Editing a nanobody against cysteine proteinase inhibitor A

The target was cysteine proteinase inhibitor A, a flowering-plant protein, or possibly one domain of it. The binding site ran along a helix, through the loop after it and onto neighboring strands.

Target sequence: SLEIDELARFAVDEHNKKQNALLEFGKVVNTKEQVVAGKMYYITLEATNGGVKKTYEAKVWVKPWENFKELQEFKPVDAATS

Starting nanobody: QVQLQESGGGLVQAGGSLRLSCAASGTTISIDIAGWYRQAPGKERELVASILEDDNASYADSVKGRFTISRDNAKNTVYLQMNSLKPEDTAVYYCAVLIIYYGYPYSSRVYWGQGTQVTVSS

Here is the predicted structure of the unmutated complex.
Amino acid sequence: SLEIDELARFAVDEHNKKQNALLEFGKVVNTKEQVVAGKMYYITLEATNGGVKKTYEAKVWVKPWENFKELQEFKPVDAATS
Amino acid sequence: QVQLQESGGGLVQAGGSLRLSCAASGTTISIDIAGWYRQAPGKERELVASILEDDNASYADSVKGRFTISRDNAKNTVYLQMNSLKPEDTAVYYCAVLIIYYGYPYSSRVYWGQGTQVTVSS
């Protein structure tokens, strides 16, 4: 959805800023949600680095009543996953 | 539409200096992140320096202390000052810029220059 795409985009942007990277967001592959104080989103997304497409997992915490979102974790996914 | 013009490459003796420039045209939108990649024959392309819109810069360990990335927002131009050059720095250097397009939907895109050859002779 558009909302999930925006969170995934936020995650890639935050990762880029924190790691001084130039990942280009591609698309969301999968999303899972968890109810906490707000929502925790577990987003599987594709992005390119240096022209090479890779898959990443991002963990984003959202509290809509505070207009708050925070990237908790961003990591590559192993290419050999079955 | 968005075009990157690289310049400043060439042949230089070890210990020398070069300044690479990358001018962005075809857009009025600010560059959000800029960087320089390099690729030597038979090797993977590697990010050597990057700079955020607030001028926060990061460097690969292999060039830290010798290379400086900077940007001139008024000219929409990114620079790489390369000092104390070594034969190992020989590569094609590529400028890359990330531009965020705020809209509906929200998107971003990375644009690449065509590359400029840097050759460091011993």
């Amino acid at each position: 959805s558009l909302e999930i795409d925006e969170l995934a985009r936020f995650a890639v942007d935050e990762h880029n800023k924190k790691q001084n990277a130039l990942l280009e967001f591609g698309k969301v592959v999968n999303t899972k949600e968890q109810v906490v104080a707000g929502k925790m989103y577990y987003i599987t997304l594709e992005a390119t680095n240096g022209g090479v497409k890779k898959t990443y997992e991002a963990k984003v915490w959202v509290k809509p009543w505070e207009n708050f979102k925070e990237l908790q974790e961003f990591k590559p996914v192993d290419a050999a996953t079955s | 539409q968005v075009q990157l013009q690289e310049s400043g490459g060439g042949l230089v003796q070890a210990g020398g200096s070069l300044r690479l420039s990358c001018a962005a045209s075809g857009t009025t939108i600010s560059i959000d992140i800029a960087g320089w990649y390099r690729q030597a024959p038979g090797k993977e392309r590697e990010l050597v320096a990057s700079i955020l819109e607030d001028d926060n810069a990061s460097y690969a360990d292999s060039v830290k202390g010798r290379f400086t990335i900077s940007r001139d927002n008024a000219k929409n131009t990114v620079y790489l000052q390369m000092n104390s050059l070594k034969p190992e720095d020989t590569a094609v250097y590529y400028c890359a810029v990330l531009i965020i397009y705020y809209g509906y939907p929200y998107s971003s895109r990375v644009y690449w220059g065509q590359g400029t050859q840097v050759t460091v002779s011993s």

The target's helix presented Arg9, Asp13, Asn16 and Lys17, and its loop Asn20 and Leu22, with Glu24, Asn49 and Gly50 nearby. Numbering runs sequentially along each chain and follows no antibody scheme. Each candidate was made by editing the template, meaning the best nanobody so far, and was compared with it. All structures and binding effects came from computation rather than experiment.

Candidate 1 carried p.Ile100Val + p.Val110Trp in CDR3. Ile100 had grazed target Asp13, while Val110 had rested on target Glu24 and hydrogen-bonded to it through the backbone. With these edits, the complex was predicted to form less readily. No reliable binding arrangement emerged, so crowding by the much larger tryptophan was only a guess.

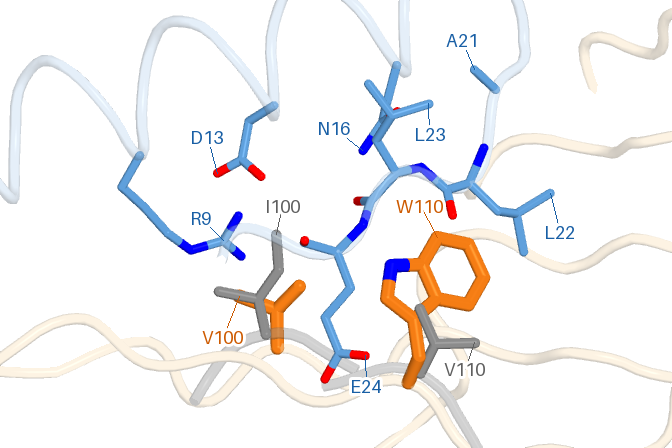
Edits p.Ile100Val + p.Val110Trp laid onto the template's pose, with old side chains gray, new ones orange and target residues, including Asp13 and Glu24, blue. In every panel, a dashed line is a polar contact in that particular model; the text goes by what most predictions agree on, which may be fewer bonds.

Candidate 2 carried p.Ser58Ala + p.Tyr102Arg. Ser58 in CDR2 had lain against target Asn20, and Tyr102 in CDR3 had lacked a steady partner. The computed verdict was favorable, and this became the template. Ala58 still met target Asn20, suggesting that the contact needed no hydroxyl, and Arg102 found no steady partner either. The contacts did not explain the gain, and neither edit could be credited alone.

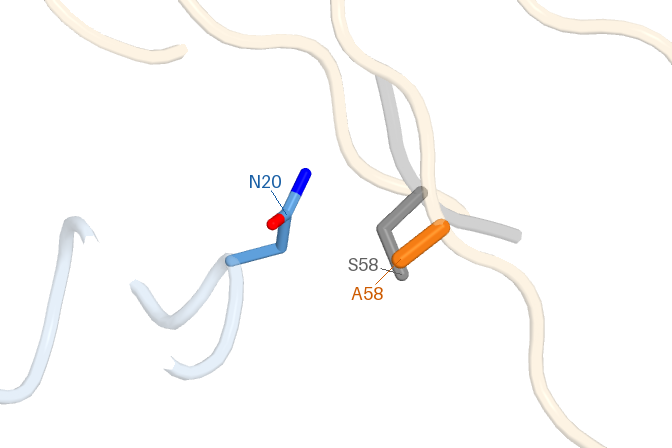
Edit p.Ser58Ala beside target Asn20.

Candidate 3 carried p.Ser107Thr + p.Ser108Thr in CDR3. Both serines had brushed target Arg9, and Ser108 also target Glu24. Predicted binding came out about equal to that of the template, which was kept. The threonines stayed in faint contact, Thr108 also skimming target Leu23, while binder Val110 lost its backbone hydrogen bond to target Glu24. The extra methyl groups apparently found little to cover.

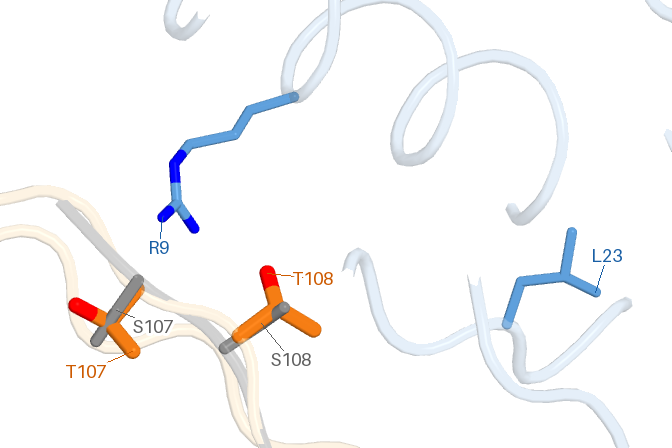
Edits p.Ser107Thr + p.Ser108Thr with target Arg9 and Leu23.

Candidate 4 carried p.Leu98Ile in CDR3, where leucine had made a hydrophobic contact with target Leu22. The edit left the nanobody binding more tightly in the prediction, and it was carried forward. Ile98 kept that contact. Further along CDR3, Pro105 reached target Glu6, Tyr106 met target Phe10, and Ser108 gained a backbone hydrogen bond to target Arg9. Binder Ser50's packing against target Asn20 and binder Val110's backbone bond were lost. Branching closer to the backbone may have settled CDR3 against the helix.

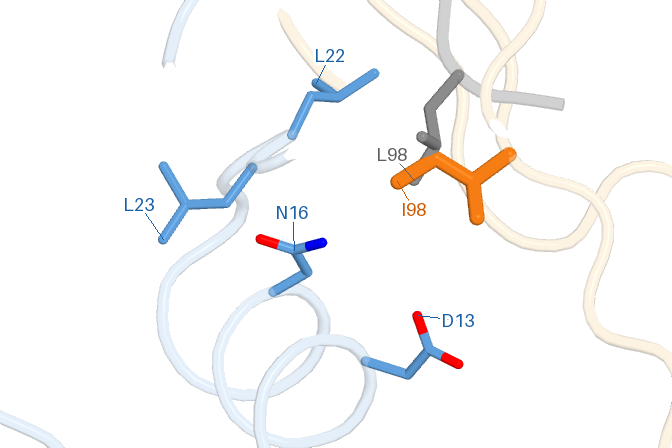
Edit p.Leu98Ile among target Asp13, Asn16, Leu22 and Leu23.

Candidate 5 carried p.Ile33Val + p.Ile100Phe + p.Ser108Thr. Ile33 in CDR1 had spanned target Asn16, Lys17 and Leu22. Ile100 had leaned on target Asp13, and Ser108 had hydrogen-bonded to target Arg9 and Asp13. The edits yielded a binder expected to grip far less firmly. It could not be placed on the target with confidence. Disturbing several helix contacts together may have been too much, but no single edit could be blamed.

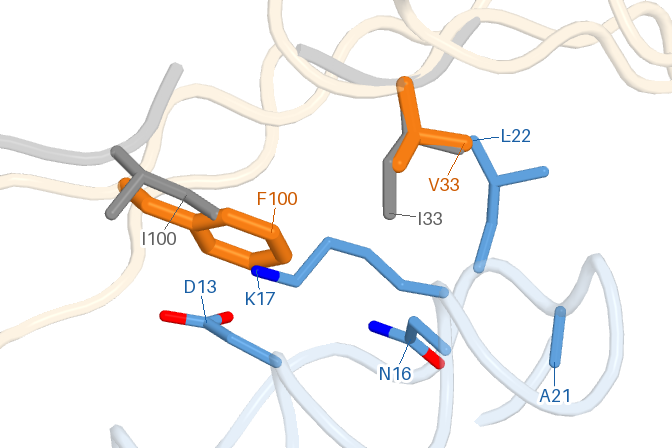
Edits p.Ile33Val + p.Ile100Phe laid onto the template's pose, near target Asp13, Asn16, Lys17 and Leu22.

Candidate 6 carried p.Leu52Gln + p.Ile98His + p.Ile100Lys. Leu52 in CDR2 had covered target Lys17 and Asn20, while Ile98 had met target Leu22 and Ile100 target Asp13. Once the binder took these edits, its complex was predicted to form less readily. Gln52 hydrogen-bonded to target Asn20 and the backbone of target Lys17, and Lys100 formed a salt bridge with target Asp13, but His98 made only glancing contacts. Polar groups must shed water to pair up, so the new bonds perhaps failed to repay the lost hydrophobic packing.

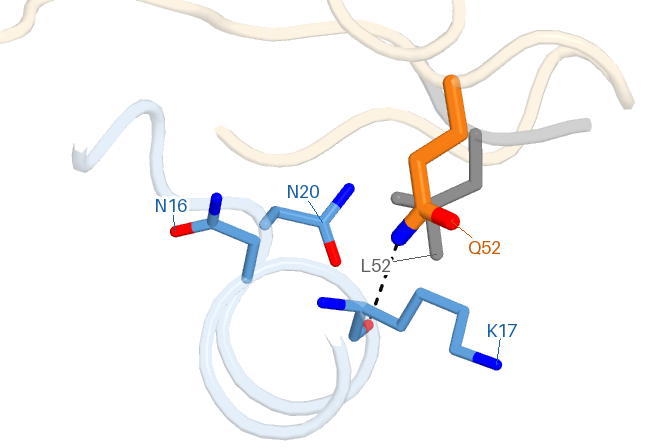
Edit p.Leu52Gln with target Asn16, Lys17 and Asn20.

Candidate 7 carried p.Ile33Val + p.Ala57Pro. Ile33 had touched target Asn16, Lys17 and Leu22, whereas Ala57 in CDR2 had hardly reached target Asn20. The modelled verdict was unfavorable. Val33 held only target Leu22, and Pro57 stayed peripheral. Binder Ile98 and Ile100 picked up target Asn16 and Lys17 respectively, seemingly without making up for valine's shorter reach.

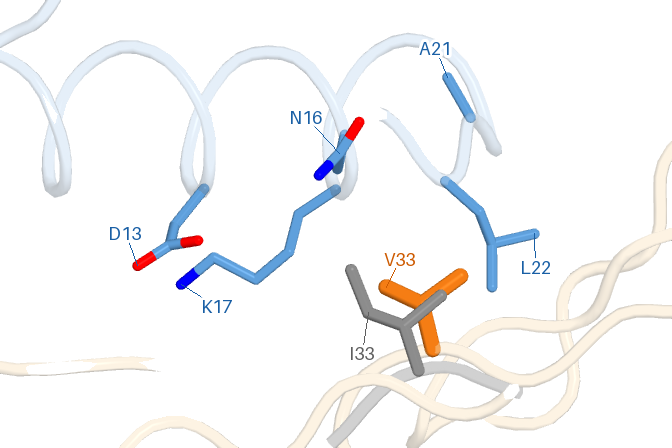
Edit p.Ile33Val with target Asn16, Lys17 and Leu22.

Candidate 8 carried p.Ile98Leu + p.Pro105Arg in CDR3. Ile98 had sat against target Leu22, and Pro105 against target Glu6. Computed binding came out weaker than for the template. Leu98 kept its partner, Arg105 lay on target Leu2, and binder Arg109 gained a salt bridge with target Glu24. However, binder Ile33, Tyr37 and Ile100 lost packing against target Lys17, Leu22 and Asp13 respectively, suggesting a looser center to the interface.

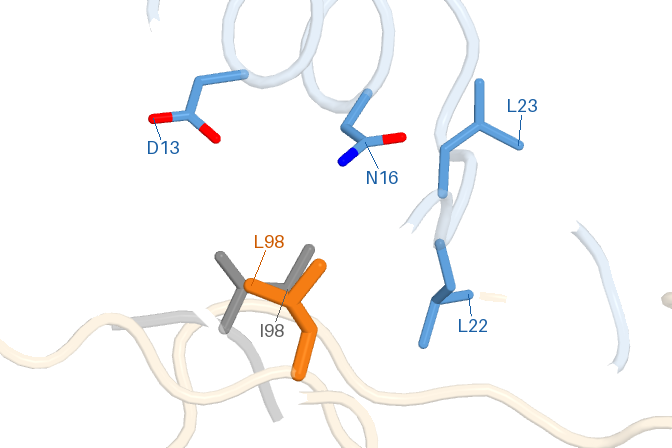
Edit p.Ile98Leu among target Asp13, Asn16, Leu22 and Leu23.

Candidate 9 carried p.Ala34Val + p.Ala58Gln. Ala34 in CDR1 had grazed target Leu22, and Ala58 had rested on target Asn20. By prediction, the pair left the nanobody binding far less tightly. Both new residues kept those contacts, while binder Pro105 lost target Glu6. Added bulk may have shifted the binder, though the contacts hardly explained so large a drop.

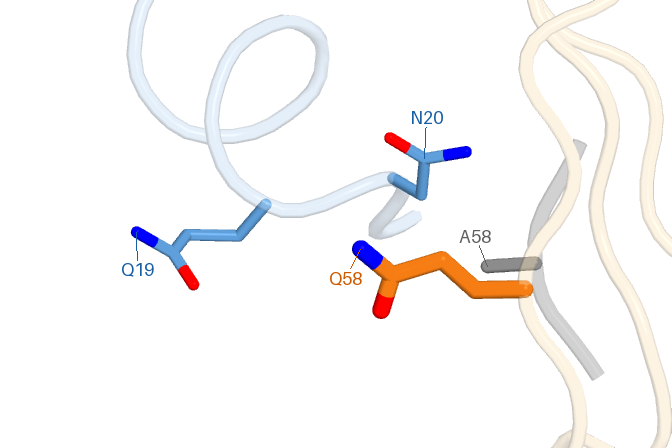
Edit p.Ala58Gln beside target Gln19 and Asn20.

Candidate 10 carried p.Ala58His + p.Ile98Glu, replacing residues that had met target Asn20 and Leu22 respectively. This yielded a binder predicted to grip far less firmly than the template. No dependable model of the complex resulted. A carboxylate beside hydrophobic target Leu22 and acidic target Asp13 was a plausible liability, although the bulky histidine may have contributed.

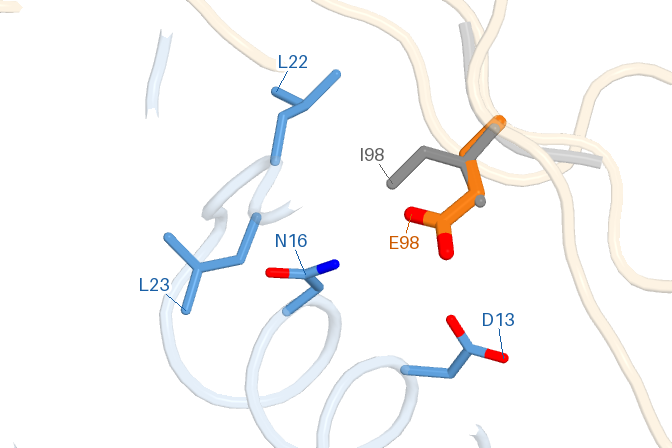
Edit p.Ile98Glu laid onto the template's pose, near target Asp13, Asn16 and Leu22.

Candidate 11 carried p.Ile33Val alone, shortening the side chain that had spanned target Asn16, Lys17 and Leu22. After this edit, the complex was expected to form less readily. Val33 retained only target Leu22, although binder Ser50 gained packing against target Asn20 and binder Ile98 against target Asn16. Removing one carbon was enough to hurt this template, probably because that carbon helped reach the helix.

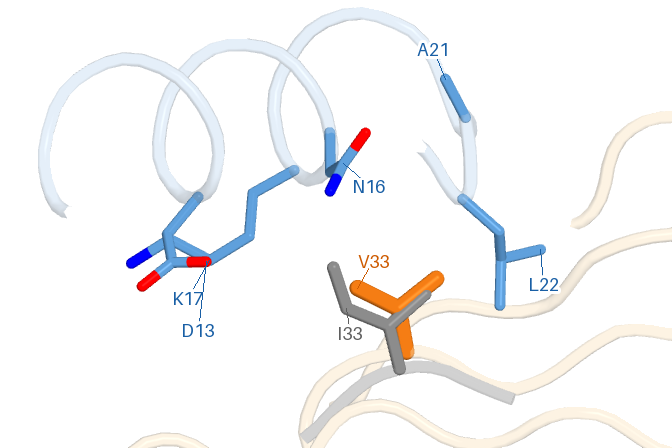
Edit p.Ile33Val near target Asn16, Lys17 and Leu22.

Candidate 12 carried p.Ser107Arg, at a CDR3 position that had only skimmed target Arg9. The predicted verdict was strongly unfavorable. Arg107 made the same faint contact, and its neighbor Ser108 lost the backbone hydrogen bond to target Arg9. Since threonine had been tolerated in candidate 3, the likely trouble was a long, positive side chain beside another arginine.

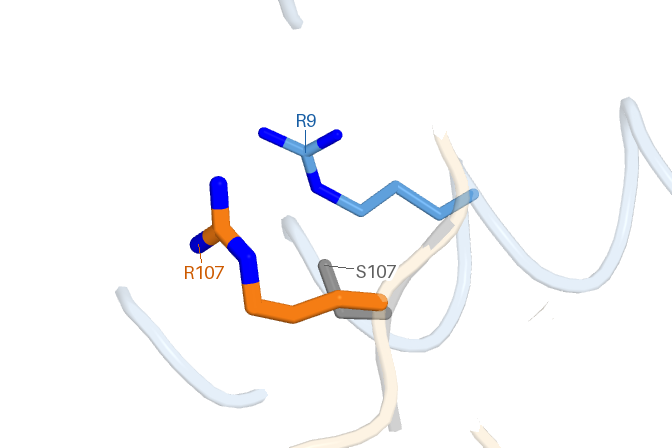
Edit p.Ser107Arg beside target Arg9.

Candidate 13 carried p.Ile98Leu + p.Pro105Arg + p.Arg109Tyr, all in CDR3. Ile98 had touched target Leu22, Pro105 had touched target Glu6, and Arg109 had lacked a steady partner. Modelled binding came out stronger, and all three edits entered the template. Arg105 lay along target Leu2 and Glu6, forming a salt bridge with the latter, and Leu98 shifted to target Asp13. Framework Glu44 reached target Val52, while framework Leu47 left target Leu22. Only p.Arg109Tyr distinguished this from candidate 8, so it made the difference in this combination. Because Tyr109 had no steady target contact, it presumably acted through the shape or charge of CDR3.

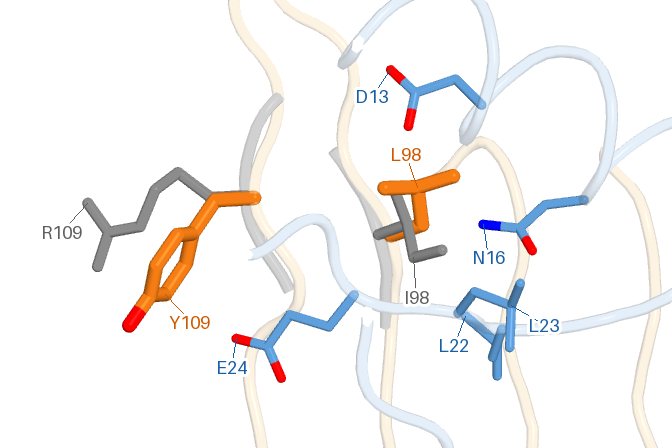
Edits p.Ile98Leu + p.Arg109Tyr with target Asp13, Leu22 and Glu24.

Candidate 14 carried p.Ile33Val + p.Ala57Pro on the new template. Ile33 had again spanned target Asn16, Lys17 and Leu22, with Ala57 brushing target Asn20. The edits left the nanobody binding about as tightly in the prediction, and were not kept. Unlike in candidate 7, Val33 preserved isoleucine's contacts. The cost of valine thus seemed to depend on whether the surrounding interface let it reach the helix.

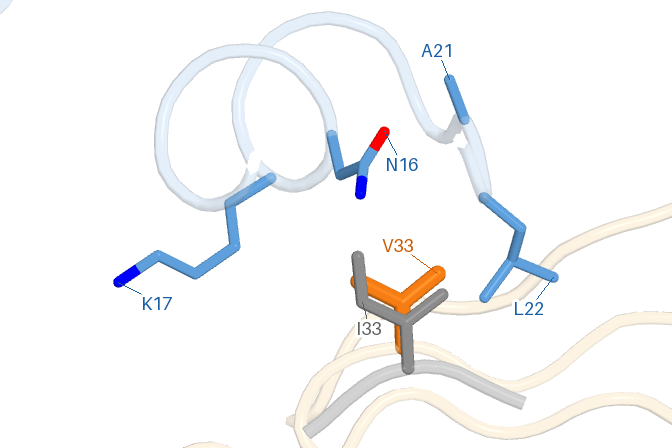
Edit p.Ile33Val among target Asn16, Lys17, Ala21 and Leu22.

Candidate 15 carried p.Leu52Ser + p.Val110Arg. Leu52 had covered target Lys17 and Asn20, and Val110 had rested on target Glu24. The pair yielded a binder computed to grip far less firmly, with no trustworthy placement on the target. Serine may have been too small to replace leucine's packing, or arginine too long to fit despite the acidic partner nearby.

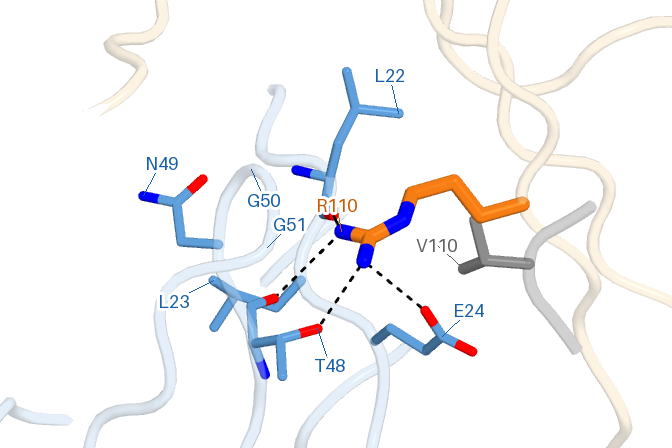
Edit p.Val110Arg with target Leu22, Glu24, Asn49 and Gly50.

Candidate 16 carried p.Ala58Ser + p.Tyr104Pro. Ala58 had met target Asn20, while Tyr104 in CDR3 had made no lasting target contact. With both edits, the complex was predicted to form about as readily, and the template stayed. Ser58 kept the contact and Pro104 made none, suggesting that either small residue could serve at position 58.

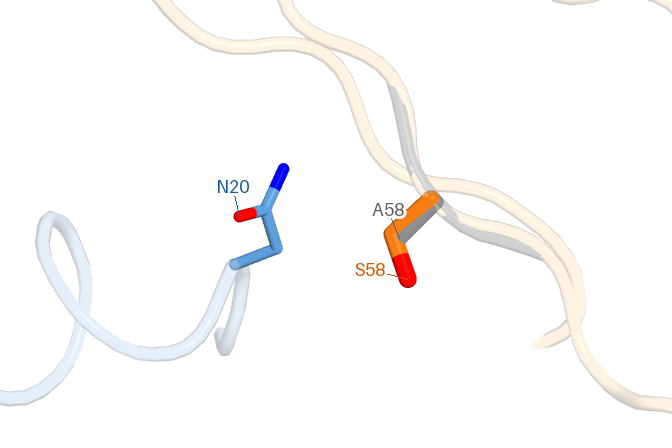
Edit p.Ala58Ser beside target Asn20.

The best design overall was candidate 13, which differed from the start by p.Ser58Ala + p.Tyr102Arg + p.Pro105Arg + p.Arg109Tyr, position 98 having returned to leucine. Its predicted binding was far better than the starting nanobody's, and its interface was modelled with moderate confidence.

Final nanobody: QVQLQESGGGLVQAGGSLRLSCAASGTTISIDIAGWYRQAPGKERELVASILEDDNAAYADSVKGRFTISRDNAKNTVYLQMNSLKPEDTAVYYCAVLIIYRGYRYSSYVYWGQGTQVTVSS

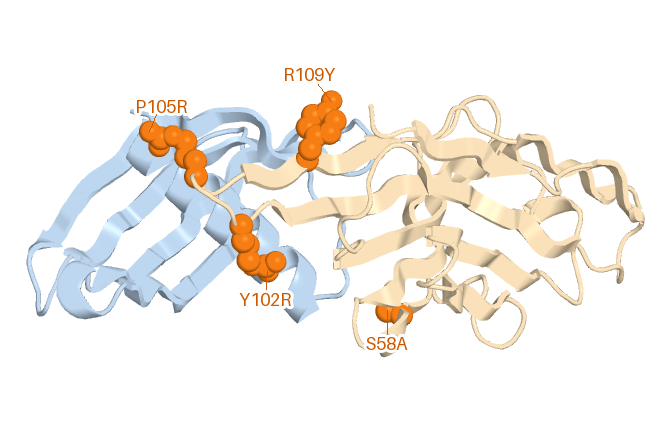
The whole final complex, with the target pale blue, the binder pale orange and side chains that differ from the start as orange spheres.

Against this target, the predictions favored medium-sized aliphatic side chains at the center: binder Ile33 across target Asn16, Lys17 and Leu22, binder Leu52 over target Lys17 and Asn20, binder Ile100 on target Asp13, and binder Val110 on target Glu24. Binder position 98 suited isoleucine or leucine, depending on the rest of CDR3, and position 58 suited alanine or serine.

Around that center, the favored design supplied hydrogen bonds, from binder Ser50 and Asn56 to target Asn20, from binder Tyr106 and Ser108 to target Asp13, and from framework Tyr37 and Trp112 to target Asn49 and Glu24 respectively. Binder Arg105 paired with target Glu6, but was favored only alongside binder Tyr109.

The predictions argued most directly against arginine at binder position 107 and, on one template, valine at 33. Polar replacements at 52 and 98, larger residues at 34, 58 and 110, and every replacement tried at 100 also fared poorly, though only in combined edits, so their individual costs remained uncertain.